# A nanobody against a Pullulanibacillus WYL domain protein

The target was a WYL domain-containing protein from Pullulanibacillus, possibly a single domain of it: MAIKKHVGDIIEMIYLDQHGDMSQRTIKVISQRGALLVAYCYTKQSIRTFSTDNILSWKLIKRATVAS

The starting binder was a 126-residue nanobody: QVQLVESGGGLVQAGGSLRLSCAASGRIDSTYLMGWFRQAQGKEREFVATIAWLGGPPYYTNSVKGRFTISRDDATNTVYLQMNSLKPEDTAIYYCAARSLSVLGRVSDAEKYDYWGQGTQVTVSS

Computed backbone of the complex, before any changes:
Amino acid sequence: MAIKKHVGDIIEMIYLDQHGDMSQRTIKVISQRGALLVAYCYTKQSIRTFSTDNILSWKLIKRATVAS
Amino acid sequence: QVQLVESGGGLVQAGGSLRLSCAASGRIDSTYLMGWFRQAQGKEREFVATIAWLGGPPYYTNSVKGRFTISRDDATNTVYLQMNSLKPEDTAIYYCAARSLSVLGRVSDAEKYDYWGQGTQVTVSS
């Protein structure tokens, strides 16, 4: 069962980049537009855009309060 | 414990197609990345393609992009490599391989794959 990502969630993921590198990233979700996830990446200390298709595995670290 | 068995290799004329299969048995699940490597006589083993268990876009070496398609059938625990527009330089032994998603780094790094099949020969004649 997939747990849905929400704005403000902190997740840990295994990400496959365009160069074929798998890395572990810890991110805070800012927004998602289709297959693009915008997040603050704690690993790189910057805002980054990720393709959700390239998230090979993830887990929730901290749930944010859901804004509805 | 994972066991991988390749099949579907053979002799084909240039421009032809083959479909390789890799049947996985044992404890394979969503924590594995599956891939294909190949080794031509006298050359180092070369990465071809990879796909994660839960889907997502496959990743290919440049020389096969647009000609090869890696895919996966969850119901049968089988990974496929559809090879179209085959060229003589595609001649090699093709190996199926699996690695844990917890093993970070390049997907092309053969030493990071824990499980390997026996290989299946593909020969492309001109």
């Amino acid at each position: 069962m997939a747990i849905k990502k929400h704005v403000g969630d902190i997740i840990e993921m295994i990400y496959l980049d365009q160069h074929g590198d798998m890395s572990q990233r810890t991110i805070k979700v800012i927004s998602q537009r289709g297959a693009l996830l915008v997040a603050y990446c704690y690993t790189k200390q910057s805002i980054r855009t990720f393709s959700t298709d390239n998230i090979l595995s993830w887990k929730l670290i901290k749930r944010a309060t859901v804004a509805s | 414990q994972v066991q991988l068995v390749e099949s579907g290799g053979g002799l084909v004329q240039a421009g032809g197609s083959l479909r390789l299969s890799c049947a996985a048995s044992g404890r394979i699940d969503s924590t594995y990345l599956m891939g294909w490597f190949r080794q031509a006589q006298g050359k180092e083993r070369e990465f071809v393609a990879t796909i994660a268990w839960l889907g997502g876009p496959p990743y290919y070496t440049n020389s096969v992009k647009g000609r090869f398609t890696i895919s996966r059938d969850d119901a049968t625990n089988t990974v496929y490599l559809q090879m179209n527009s085959l060229k003589p330089e595609d001649t090699a032994i093709y190996y199926c391989a699996a690695r844990s998603l917890s093993v970070l780094g390049r997907v092309s790094d053969a030493e990071k794959y824990d499980y390997w099949g026996q290989g299946t020969q593909v020969t492309v004649s001109s």

The site comprised the target's strand residues Ile14, Leu16, Asp17, Gly20 to Gln24, Leu56 and Ser57, loop residues Gln18, His19 and Ile55, and helical Asp53 and Asn54. The nanobody, numbered sequentially rather than by an antibody scheme, reached it through CDR3 (including positions 99 to 110), CDR2 (including 52 to 59) and Leu33 of CDR1. All mutations were in the binder. Structures and effects on binding were computed, not measured.

## CDR3 along the target's Gly20 to Met22 stretch

The first trial changed arginine 99 to glutamate, serine 100 to aspartate and glycine 105 to lysine, and was predicted to diminish binding sharply. Gly105 had formed a main-chain hydrogen bond with the target's Met22, which the other two only grazed. The variant could not be placed reliably, leaving open whether new charge or bulk was responsible.

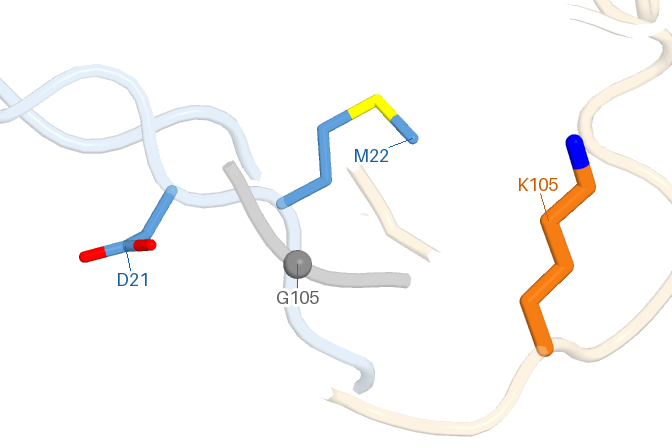
Glycine 105 to lysine, overlaid on the earlier pose near target Asp21 and Met22, with old side chains gray, new ones orange and target residues blue. These views use one predicted model apiece and draw its polar contacts as dashes; the text goes by what most predictions agree on, which may be fewer bonds.

Trial 2 combined proline 57 to valine, proline 58 to arginine, leucine 104 to glycine and arginine 106 to asparagine. These were predicted to be deleterious, and the pose became uncertain. Glycine could not replace Leu104's contact with the target's Ile14, Met22 and Ser23, nor asparagine the salt bridge to its Asp21.

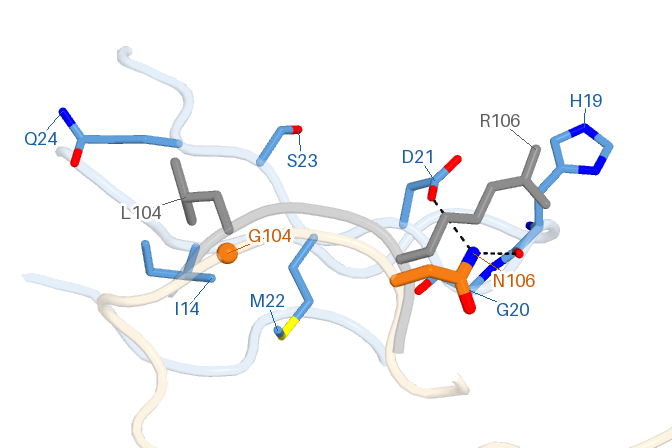
Arginine 106 to asparagine and leucine 104 to glycine, with target Ile14 and His19 to Gln24.

Changing tyrosine 59 to serine, arginine 106 to glycine and valine 107 to leucine in trial 3 was predicted to be strongly deleterious. No dependable complex emerged. Tyr59 had lain against the target's His19 and Gly20, hydrogen-bonding to the His19 backbone, so losing both this ring and Arg106 plausibly left the loop unsupported.

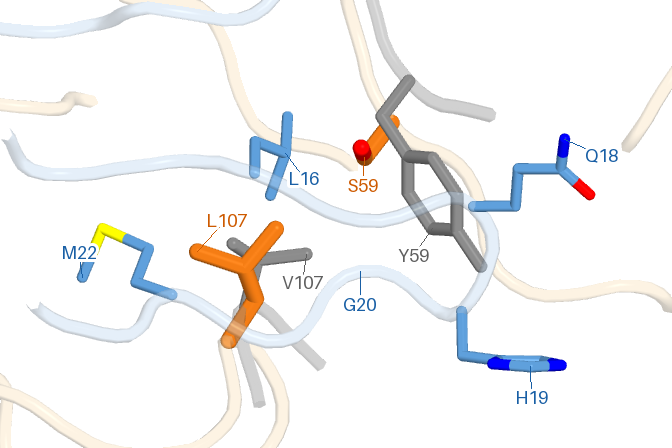
Valine 107 to leucine and tyrosine 59 to serine, with target Leu16, His19, Gly20 and Met22.

Trial 4 took glycine 56 to asparagine, tyrosine 59 to isoleucine, glycine 105 to isoleucine and arginine 106 to lysine, and was predicted to diminish binding greatly. Its placement was unresolved. The charge at 106 remained, but the ring at 59 was gone and a branched side chain may have crowded the backbone pairing at 105.

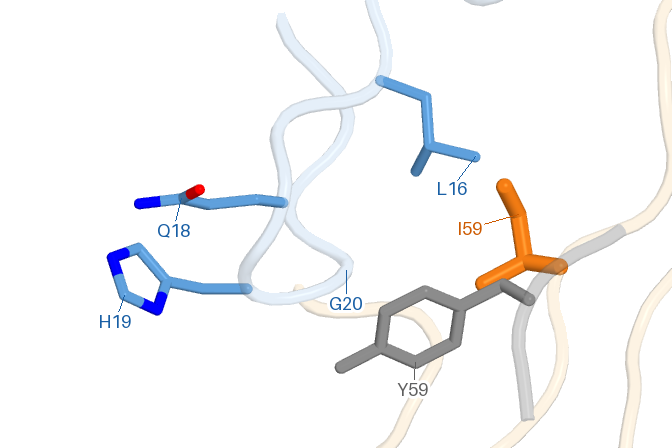
Tyrosine 59 to isoleucine, with target Leu16, Gln18, His19 and Gly20.

In trial 5, leucine 33 to arginine, glycine 56 to tyrosine, leucine 101 to isoleucine and arginine 106 to glutamine were predicted to be highly deleterious. Leu33 had rested on the target's Met22, a nonpolar partner probably ill suited to arginine, and Gly56 had skirted its Asp53. Without a trustworthy pose, the effects could not be separated.

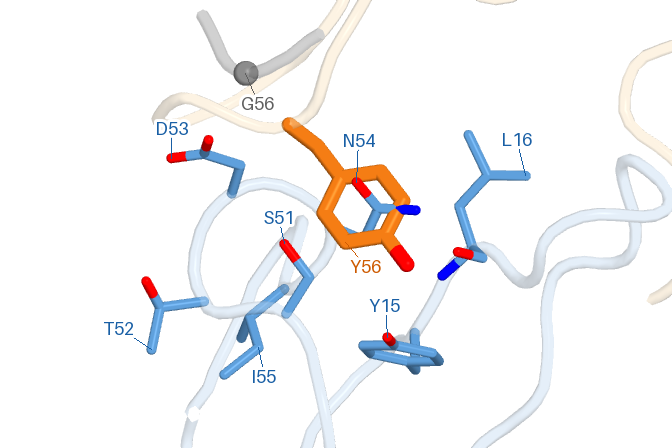
Glycine 56 to tyrosine, overlaid on the earlier pose near target Leu16 and Ser51 to Ile55.

Trial 6 introduced tyrosine 59 to glycine, leucine 104 to isoleucine, glycine 105 to serine and arginine 106 to proline. The set was predicted to diminish binding severely, with no settled orientation. Proline lacks an amide hydrogen and restricts the backbone, so it may have distorted the segment hydrogen-bonded to the target's Gly20 to Met22.

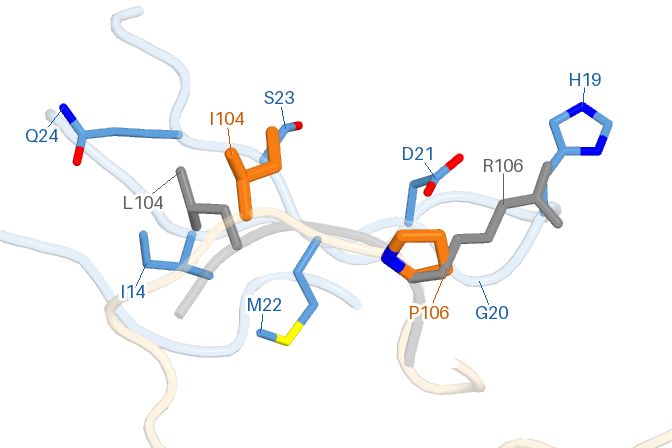
Leucine 104 to isoleucine and arginine 106 to proline, overlaid on the earlier pose near target Ile14 and His19 to Gln24.

## Side chains facing Asp21, Leu16 and Leu56

Proline 57 to valine, leucine 101 to isoleucine and arginine 106 to lysine, in trial 7, were predicted to boost binding and were carried forward. Val57 kept the contacts with the target's Asp53 and Asn54, and Ile101 that with its Leu56. Lys106 stayed against Asp21, trading the salt bridge and a backbone hydrogen bond for a bond to the His19 main chain, while the binder's Arg99 settled against Met22. All three had appeared in deleterious sets, showing how little a group's outcome says about one member.

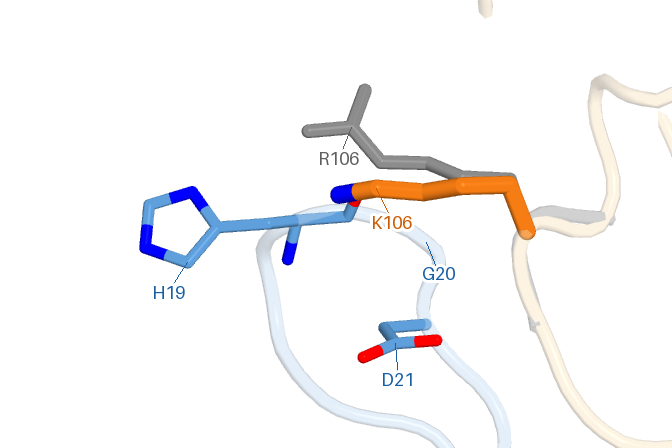
Arginine 106 to lysine, with target His19, Gly20 and Asp21.

Trial 8 tried tyrosine 59 to leucine, serine 102 to phenylalanine and leucine 104 to arginine, and was predicted to diminish binding relative to the new best design. Leu59 left the target's His19 and Gly20 for Leu16 and Gln18, and Arg104 left Met22 and Ser23 to hydrogen-bond with Gln24. These gains, and Phe102's contact with Ile14, apparently did not repay the losses.

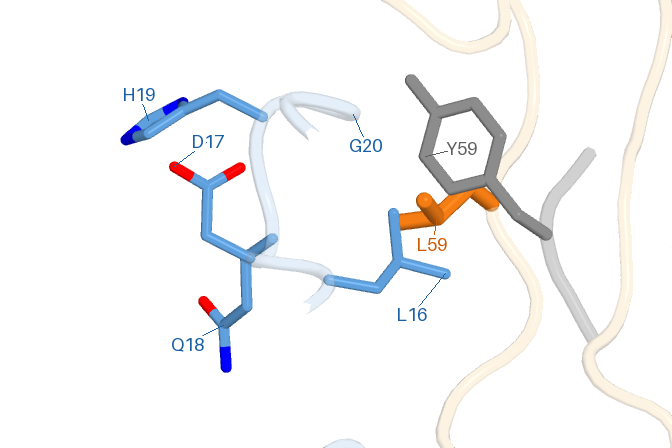
Tyrosine 59 to leucine, with target Leu16 to Gly20.

For trial 9, alanine 52 to serine, serine 100 to alanine and glycine 105 to isoleucine were predicted to be very deleterious. The binder had no reliable position. The first two were small changes at marginal contacts, making bulk beside the bond to the target's Met22 the likeliest cause.

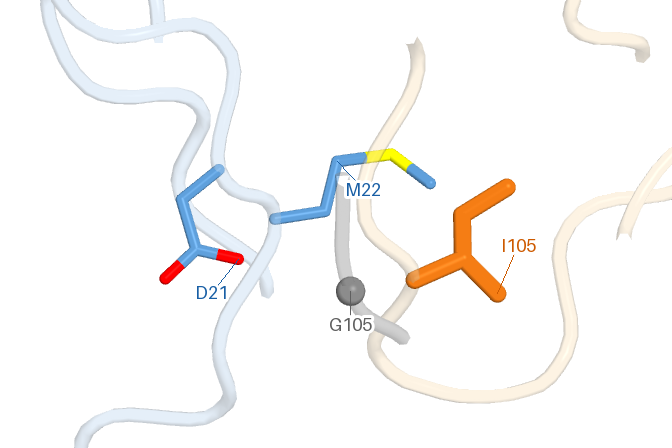
Glycine 105 to isoleucine, overlaid on the earlier pose near target Asp21 and Met22.

Trial 10 changed isoleucine 101 to leucine, lysine 106 to asparagine and valine 107 to leucine, was predicted to be neutral, and was not kept. Asn106 hydrogen-bonded to the target's His19 backbone and Asp21, suggesting that a positive charge was dispensable. Leu107 kept the main-chain bond to Gly20 and reached Leu16, whereas Leu101 made only glancing contacts.

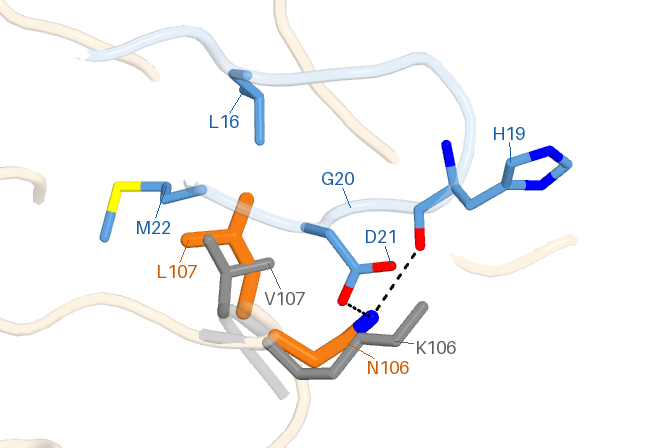
Valine 107 to leucine and lysine 106 to asparagine, with target Leu16 and His19 to Met22.

Trial 11 brought together isoleucine 101 to phenylalanine, leucine 104 to glycine, glycine 105 to leucine and valine 107 to leucine. They were predicted to diminish binding drastically, and no credible pose remained. Leu107 had just been accommodated, so suspicion fell on the others, which stripped side-chain contact with the target's Met22 and Ser23 and added bulk nearby.

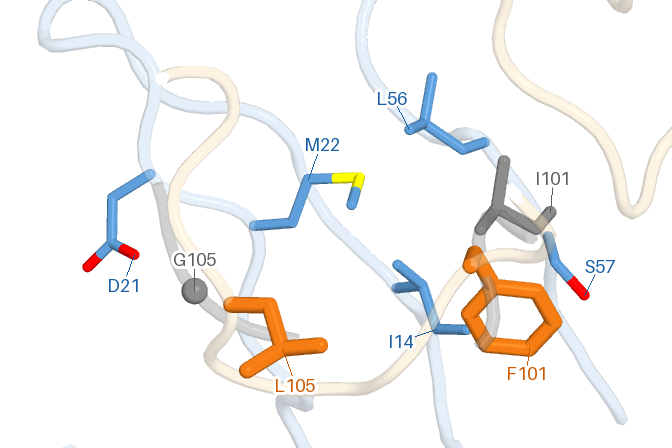
Isoleucine 101 to phenylalanine and glycine 105 to leucine, overlaid on the earlier pose near target Ile14, Met22 and Leu56.

## The Ile14 to Gln24 face and the His19 loop

In trial 12, proline 58 to threonine, tyrosine 59 to phenylalanine, serine 100 to arginine and leucine 104 to phenylalanine were predicted to be beneficial, giving the best design so far. Phe104 extended the leucine's footprint to the target's Ile14 and Gln24. Phe59 lost the hydrogen bond but still covered His19 and Gly20, suggesting the ring mattered more than the hydroxyl. Thr58 and Arg100 stayed peripheral, while the binder's Val57 shifted from Asp53 toward Leu56.

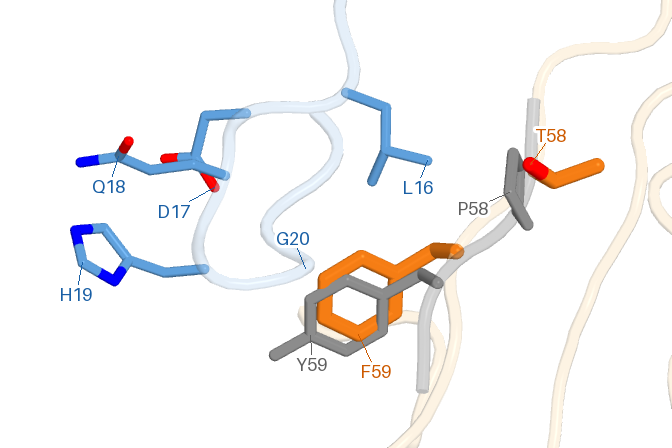
Tyrosine 59 to phenylalanine and proline 58 to threonine, with target Leu16 to Gly20.

Trial 13, with valine 103 to tyrosine, phenylalanine 104 to leucine, glycine 105 to aspartate and valine 107 to isoleucine, was predicted to diminish binding. Tyr103 took over the target's Ile14, Ser23 and Gln24 from position 104, and Asp105 and Ile107 preserved their main-chain bonds. However, the binder's Leu33 and Ile101 both came away from Met22, which may explain the decline.

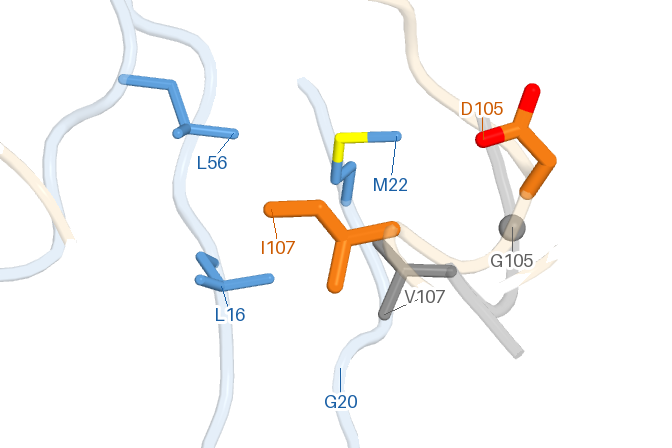
Valine 107 to isoleucine and glycine 105 to aspartate, with target Leu16, Gly20, Met22 and Leu56.

Next, phenylalanine 104 to histidine, glycine 105 to arginine and valine 107 to leucine were predicted in trial 14 to be severely deleterious. The complex was poorly defined. A more polar ring over the target's Ile14 and Met22, or a long side chain at the backbone pairing, could have been responsible.

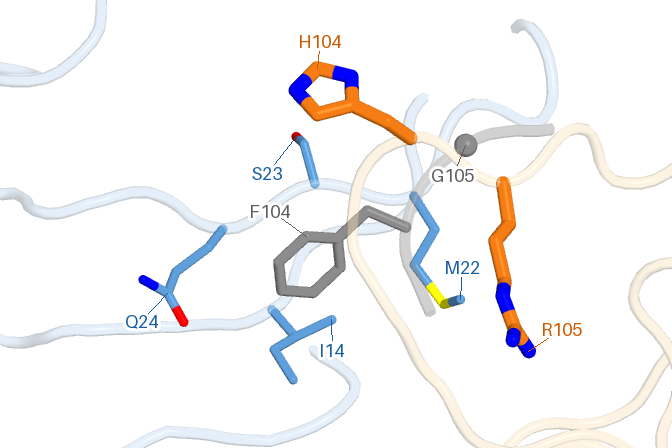
Phenylalanine 104 to histidine and glycine 105 to arginine, overlaid on the earlier pose near target Ile14 and Met22 to Gln24.

Trial 15 changed leucine 54 to valine, arginine 99 to serine, isoleucine 101 to proline and glycine 105 to tyrosine, and was predicted to diminish binding steeply. The variant found no convincing position. Ile101 had touched the target's Ile14 and Met22, and proline there, with tyrosine at 105, may have reshaped CDR3.

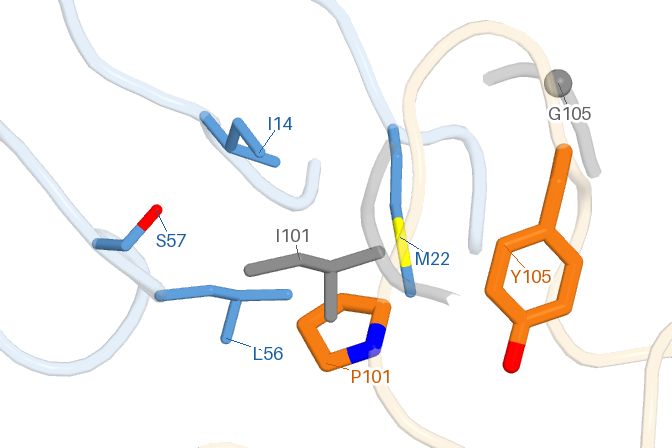
Glycine 105 to tyrosine and isoleucine 101 to proline, with target Ile14, Met22, Leu56 and Ser57.

Threonine 58 to proline, phenylalanine 59 to tyrosine and phenylalanine 104 to serine made up trial 16, which was predicted to be deleterious. The first two restored starting residues, and Tyr59 still covered the target's His19 and Gly20. Ser104 lost Ile14 and merely brushed Met22 to Gln24, consistent with that surface favoring a large side chain.

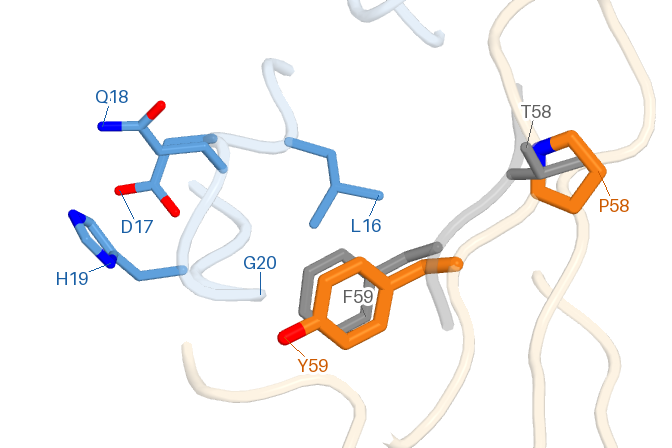
Phenylalanine 59 to tyrosine and threonine 58 to proline, with target Leu16 to Gly20.

Trial 17 substituted leucine 54 to histidine, valine 57 to tyrosine and isoleucine 101 to tyrosine, and was predicted to diminish binding. His54 remained marginal. Tyr57 gained a hydrogen bond to the target's Asp17 backbone but lost Leu56, and Tyr101 moved to Leu56 from Ile14 and Met22. Compact aliphatic residues seemed to fit these nonpolar patches better.

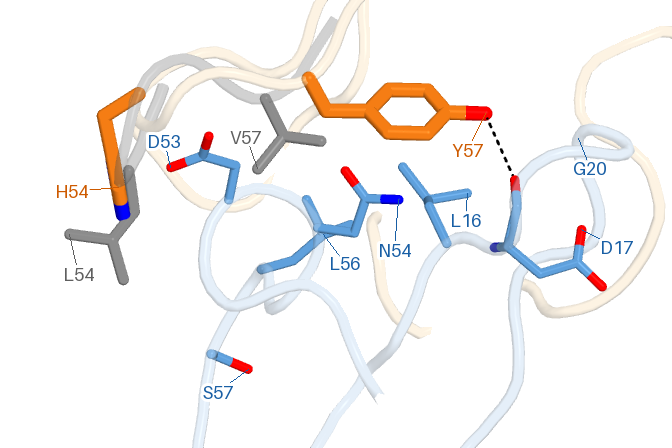
Valine 57 to tyrosine and leucine 54 to histidine, with target Leu16, Asp17, Asn54 and Leu56.

## Around Met22 and behind the contact surface

Trial 18 changed methionine 34 to isoleucine, valine 103 to isoleucine and alanine 110 to proline. These were predicted to boost binding and were retained. The contacts did not explain the gain: position 103 still only skimmed the target's Met22, and the others made no lasting contact.

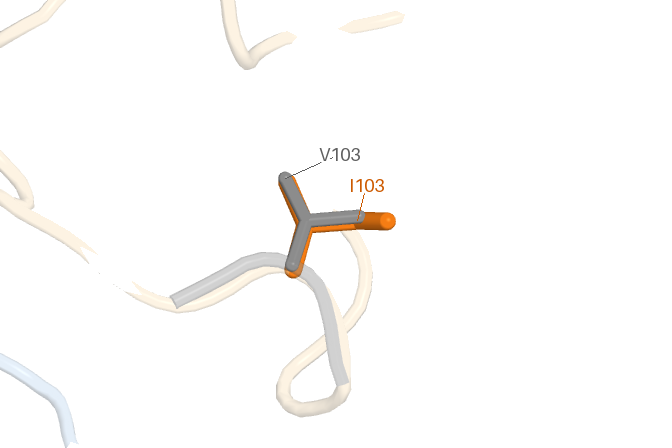
Valine 103 to isoleucine, with no target residue near enough to be drawn.

In trial 19, leucine 33 to glutamine, phenylalanine 59 to histidine, isoleucine 101 to threonine and phenylalanine 104 to aspartate were predicted to be strongly deleterious. No secure placement was found. All four made hydrophobic contacts more polar, probably leaving the target's Ile14, Met22 and Leu56 poorly covered.

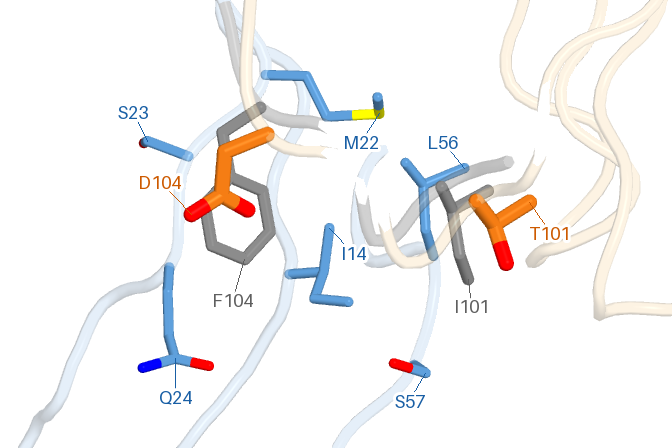
Phenylalanine 104 to aspartate and isoleucine 101 to threonine, overlaid on the earlier pose near target Ile14, Met22 to Gln24 and Leu56.

## What the target asks of a binder

The best design overall came from trial 18 and carried the mutations of trials 7, 12 and 18: QVQLVESGGGLVQAGGSLRLSCAASGRIDSTYLIGWFRQAQGKEREFVATIAWLGGVTFYTNSVKGRFTISRDDATNTVYLQMNSLKPEDTAIYYCAARRISIFGKVSDPEKYDYWGQGTQVTVSS

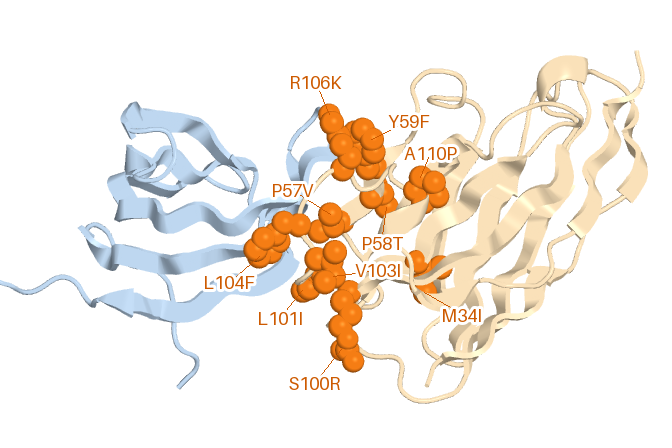
The final complex, with the target pale blue, the binder pale orange and side chains differing from the start as orange spheres.

Its predicted binding was far better than at the start, with moderate confidence in the interface. Since mutations always came in groups, preferences at single positions remain inferences.

The predictions favor main-chain pairing from the binder's Gly105 and Val107 to the target's Met22 and Gly20. Between them, position 106 suits a polar side chain that reaches His19 and Asp21; the final Lys106 bonded to the former's backbone and formed a salt bridge with the latter. Around this they favor hydrophobic cover: Leu33 on Met22, Ile101 across Ile14, Met22 and Leu56, Val57 against Leu16, Asn54 and Leu56, and Val107 on Leu16. Aromatic rings are preferred at 59, over His19 and Gly20, and at 104, over Ile14, Ser23 and Gln24.

They argue against small or polar replacements at those hydrophobic positions, and against trading nonpolar contact for an isolated hydrogen bond. Above all, they favor leaving Gly105 alone: every set that replaced it was predicted to diminish binding, and only the one with aspartate kept a defined pose.